Changing a minibinder against a DUF1835 protein

The target is a DUF1835 domain-containing protein from Bacillota.

Target sequence: MLELCFDINTYHILKILQAENVIDSFHHIIYLYDDLSIGSLNVKNLEERITSLQALKVNYDFHKMIKNYKDMLSQIKNHHQIRIWTSSYAHEKIGFYITCYILYQFKFYDKQIYLCQSAKLHNNKYATMFLNVPDDFIDLMKKSEIINPSQYIKFAEKLIQENAPLRLKINNEIVSVQINYFDDMILSYKKQFPNISDQDLCGDILFDYHKQNFALMRDDIILNRIKYLKNKH

Starting binder sequence: SEEEKELEKKFWELQSLLKKVAENPSLASNDKVLDAIADLLKELKKSDDMYRNMLNAARVVFIDHPELYREILRRVLE

All structures and binding effects here are computed rather than measured, so they may be mistaken.

Q: The first parent is the starting design, whose F11, in helix 1, rests against target I8, N9 and H12. Does F11Y leave predicted affinity intact?

A: Yes, it is about the same, and the parent stays. The tyrosine keeps the contact with target H12 and hydrogen bonds to N9, but leaves I8. The new bond may simply offset the lost packing.

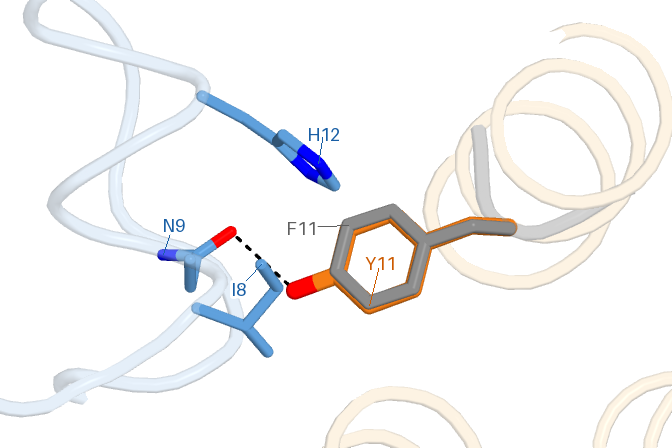
F11Y beside target I8, N9 and H12, with the old side chain gray, the new one orange and target residues blue. In every panel, a dashed line is a polar contact in that particular model; the discussion ignores those that don't recur across predictions.

Q: Binder D49, in helix 4, sits against target I8, Y31 and Y33. Would D49N be expected to bind any differently from the parent?

A: Yes, far more weakly, and the change is dropped. The variant cannot be placed reliably on the target. Asparagine is nearly the size of aspartate, which suggests that the charge or hydrogen bonding of the carboxylate matters.

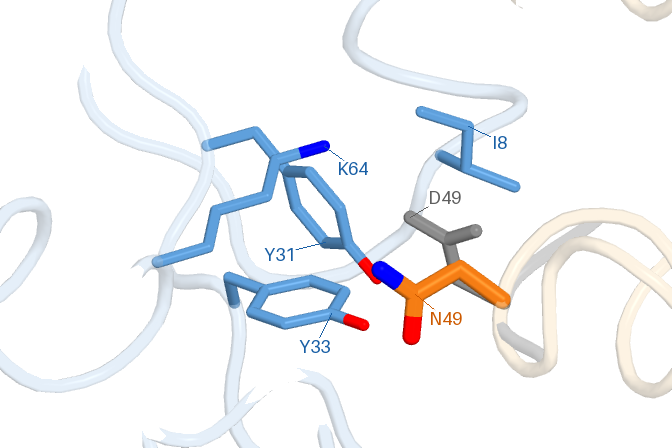
D49N with target I8, Y31, Y33 and K64.

Q: Binder F11 touches target I8, N9 and H12, while binder D49 touches target I8, Y31 and Y33. With F11I/D49T, is modelled binding tightened or loosened?

A: Greatly loosened, by the look of it, and neither change is kept. No trustworthy bound arrangement emerges. Losing the aspartate again could be enough, but this step cannot separate that from losing the aromatic ring.

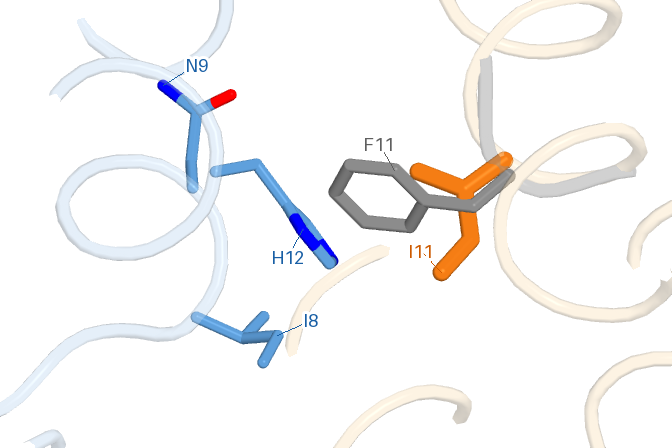
F11I, laid onto the parent's pose, with target I8, N9 and H12.

Q: Binder K19, in helix 1, only grazes target L131 and V133. Up, down or flat: predicted binding after K19L?

A: Sharply down, so the lysine stays. The variant's position on the target is uncertain, and the parent's faint contacts do not explain so large a loss.

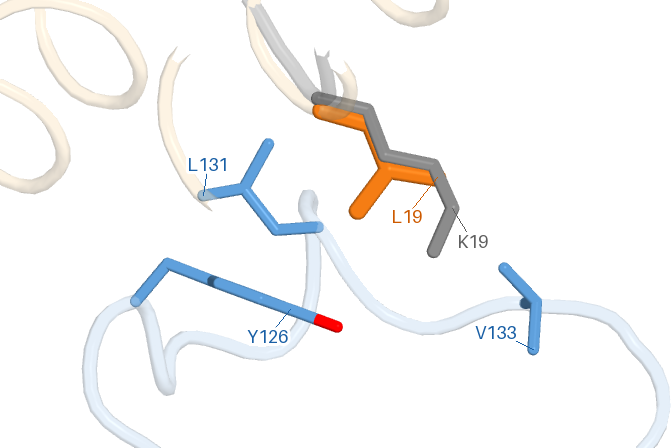
K19L near target Y126, L131 and V133.

Q: Binder R59, in helix 4, lies along target L206, F207 and H210 and hydrogen bonds to the backbone of M217. How does predicted affinity respond to R59Y?

A: It rises, and this variant becomes the parent. The tyrosine lies against target F207 and H210 and hydrogen bonds to the backbone of H210 and K211. A ring with a polar tip probably suits these aromatic neighbours and the backbone beside them. Elsewhere, the backbone of binder K45 gains a hydrogen bond to target N59, and binder L77 reaches target C202.

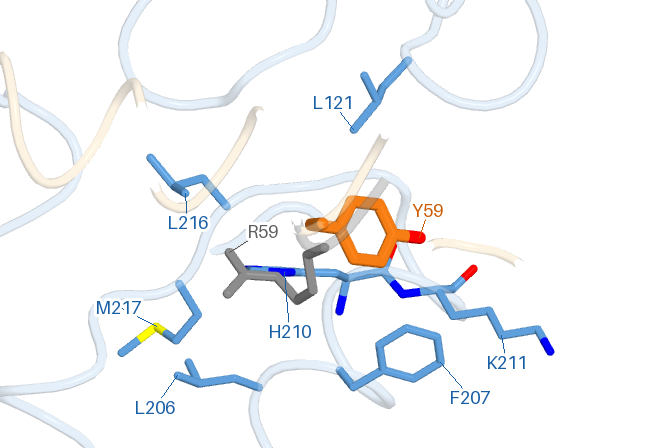
R59Y among target L206, F207, H210, K211 and M217.

Q: Binder R70, in helix 5, touches target D200 and forms a salt bridge with D204. Is predicted affinity preserved by R70K?

A: Yes, with no clear gain, so the parent stands. Lysine keeps the bridge to target D204 and touches G203, although binder Y59 loses its hydrogen bonds to the target backbone. Either positive side chain seems able to serve this acidic patch.

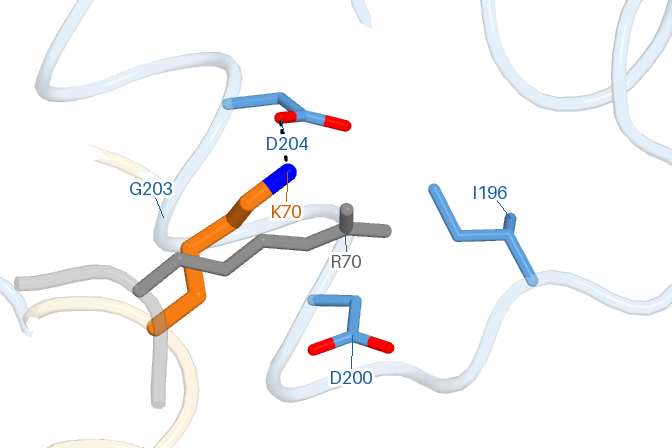
R70K with target D200, G203 and D204.

Q: Binder F62, in helix 4, makes only glancing contact with target F207. Would F62I alter how strongly the design is predicted to bind?

A: Yes, predicted binding is weaker, and phenylalanine is retained. The isoleucine has no consistent contact with the target, and binder Y59 comes away from target F207. The larger ring may help indirectly, by holding its neighbours in place.

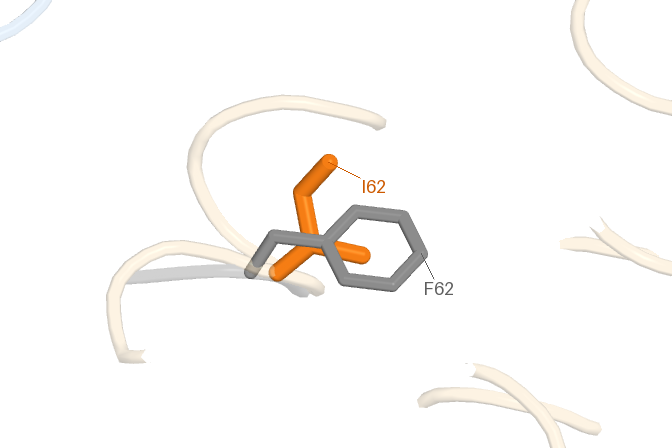
F62I, with no target residue near enough to be drawn.

Q: Binder R74, in helix 5, forms a salt bridge with target D200. Does R74D tighten or loosen computed binding?

A: It appears to loosen it a great deal, and the change is discarded. The aspartate puts a negative charge close to target D200, probably turning attraction into repulsion. Binder Y59 also loses its hydrogen bonds to the target backbone.

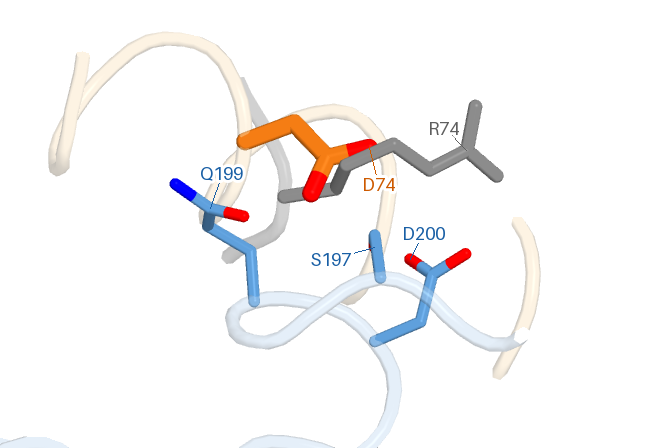
R74D near target S197, Q199 and D200.

Q: The parent still has R70, touching target D200 and paired with D204. Is predicted binding up, down or flat after R70F?

A: Down, and the parent is unchanged. The ring settles against target L206, F207 and H210, the binder shifts, and binder Q15 loses its hydrogen bond to target N9. The new packing apparently cannot repay the lost salt bridge, which both arginine and lysine supply.

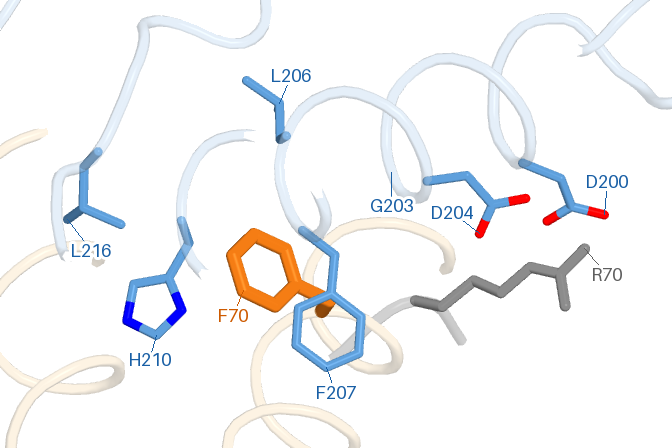
R70F with target D200, D204, L206, F207 and H210.

Q: In helix 4, binder N53 hydrogen bonds to target D7 and touches I8 and F130, while binder Y59 engages target F207, H210 and K211. What happens to predicted affinity with N53K/Y59R?

A: It falls steeply, and both changes are set aside. No dependable complex is found. Y59R undoes an earlier gain, but the starting design has a defined interface with that same arginine, so suspicion falls on N53K. Lysine may be too long for the space, even with acidic target D7 nearby.

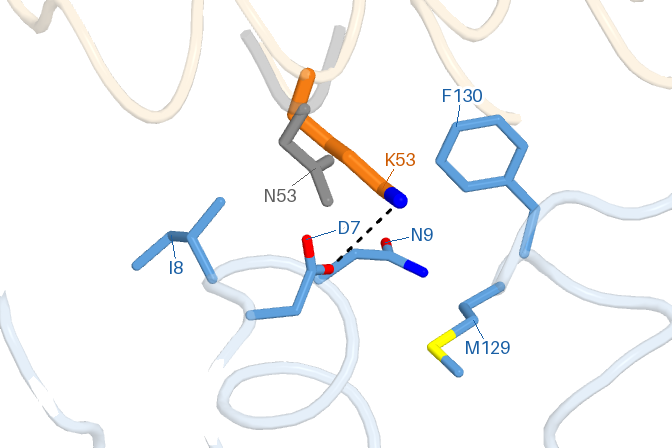
N53K beside target D7, I8 and F130.

Q: In the parent, R52 of helix 4 forms a salt bridge with target D35 and lies against the like-charged target R218. Does predicted affinity stay intact with R52H?

A: Yes, it is essentially level, and the parent keeps its arginine. Histidine still touches target R218 and hydrogen bonds to D219. That bond and reduced charge repulsion may balance the lost salt bridge.

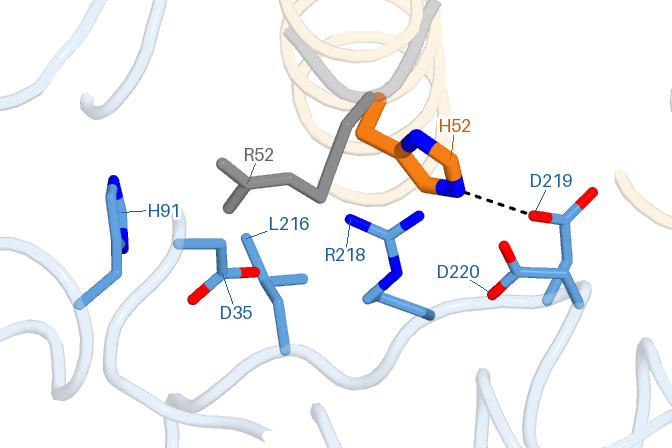
R52H among target D35, R218, D219 and D220.

Q: Binder P66, in helix 5, rests on target F207. Would P66R be expected to hold the target any differently from the parent?

A: Yes, more strongly, and the new parent carries R59Y/P66R. Arginine keeps the contact with target F207 and adds salt bridges to D204 and D208. Its long chain likely preserves the packing while delivering a charge that proline lacks.

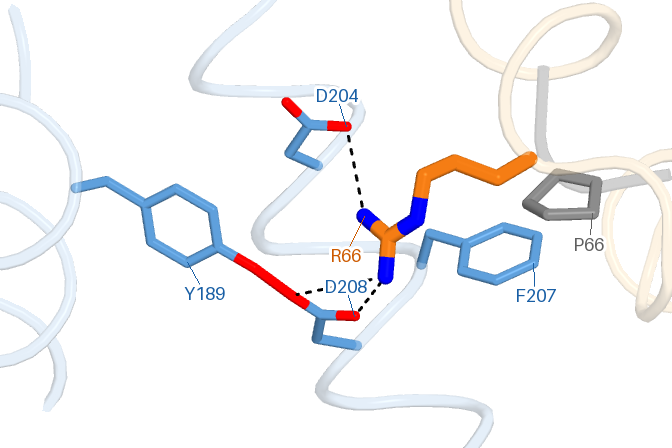
P66R with target Y189, D204, F207 and D208.

Q: Binder Q15, in helix 1, touches target L131 and hydrogen bonds to N9 and the backbone of F130. With Q15K, is modelled binding tighter or looser?

A: Seemingly neither, so the parent remains. Lysine keeps the contacts with target N9 and L131, and its backbone partner becomes N132. This looks like an even exchange of hydrogen bonds.

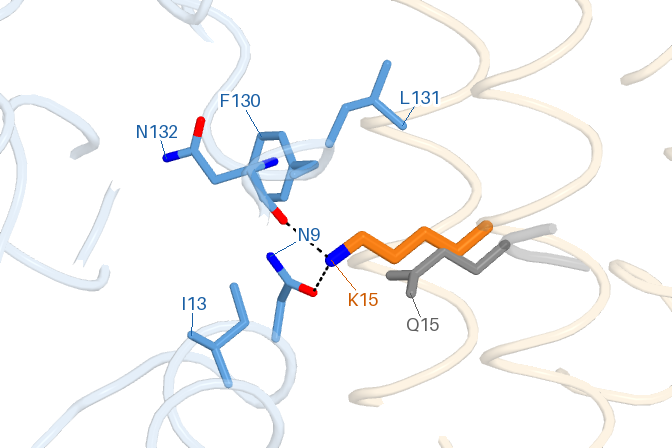
Q15K beside target N9, F130, L131 and N132.

Q: In helix 5, binder L73 sits against target C202 and G203, while binder R74 touches target Q199 and pairs with D200. Up, down or flat: computed binding after L73K/R74Y?

A: Down, and neither change goes forward. The lysine hydrogen bonds to target Q199 and forms a salt bridge with D219, but the tyrosine finds no lasting partner, and binder Y51 loses its hold on target D219. Losing the bridge to target D200 would fit the result for R74D, though burying less nonpolar surface at binder position 73 could also contribute.

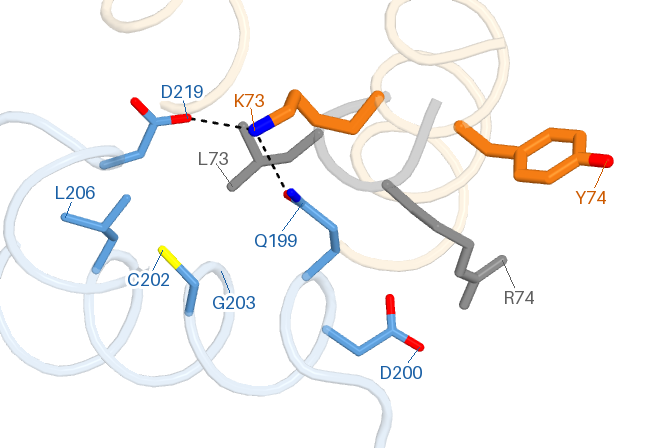
L73K/R74Y with target Q199, D200, C202, G203 and D219.

Q: Binder Q15 contacts target N9, F130 and L131, and binder R70 touches target D200 and pairs with D204. How does predicted affinity respond to Q15K/R70K?

A: It rises, and both changes are carried forward. Binder K15 touches target L131 and hydrogen bonds to N9 and the backbone of N132. Binder K70 lies against target D200, G203 and D204, keeping the salt bridge. Each change is roughly neutral alone, although R70K is tested alone only without P66R. Small benefits may add up, but the contacts do not settle the cause.

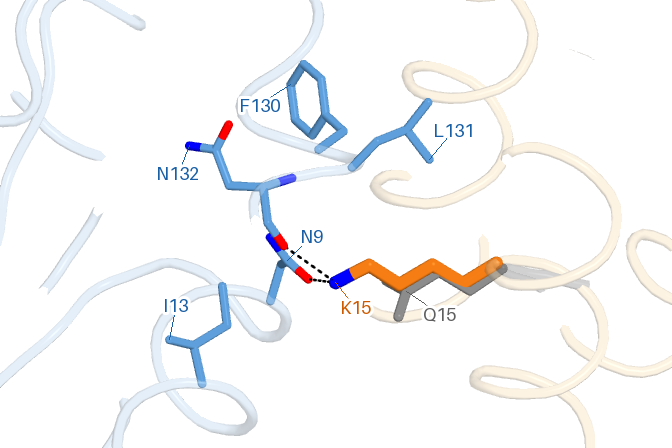
Q15K, one change of the pair, with target N9, F130, L131 and N132.

The best design overall carries Q15K/R59Y/P66R/K-for-R at position 70, that is Q15K/R59Y/P66R/R70K. It is predicted to bind far better than the start, with a confidently modelled interface.

Final binder sequence: SEEEKELEKKFWELKSLLKKVAENPSLASNDKVLDAIADLLKELKKSDDMYRNMLNAAYVVFIDHRELYKEILRRVLE

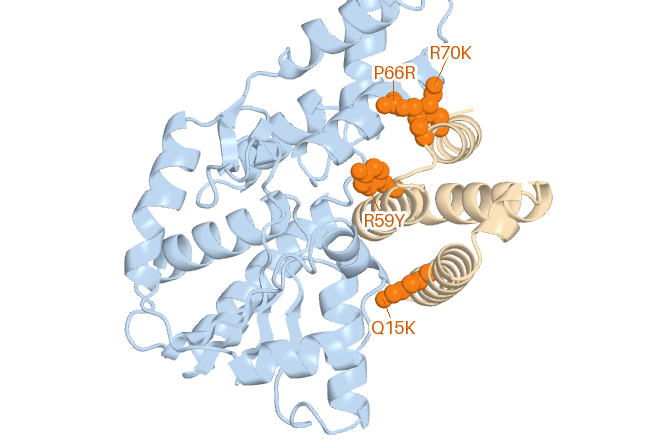
The whole final complex, with the target pale blue, the binder pale orange and the side chains that differ from the start as orange spheres.

For this target, the predictions favor positive side chains along binder helix 5, facing target D200, D204 and D208: arginine at binder positions 66 and 74, and lysine or arginine at 70. Next to these, they favor tyrosine at binder position 59 against target F207 and H210, with binder F62 as a likely support. Binder L73 and L77 supply nonpolar contact around target C202.

Across the rest of the interface, the predictions favor keeping the short polar binder residues D49, against target Y31 and Y33, and N53, bonded to target D7. In helix 1, binder position 11 accepts phenylalanine or tyrosine against target H12, and lysine at binder position 15 is favored in company with K70. Binder position 52 tolerates arginine or histidine.

The predictions argue against an acid facing target D200, against trading helix 5 salt bridges for aromatic rings, against neutral replacements for binder D49, and probably against a long side chain at binder position 53. They also favor leaving binder K19 and F62 in place, since a residue that hardly meets the target can still matter to predicted binding.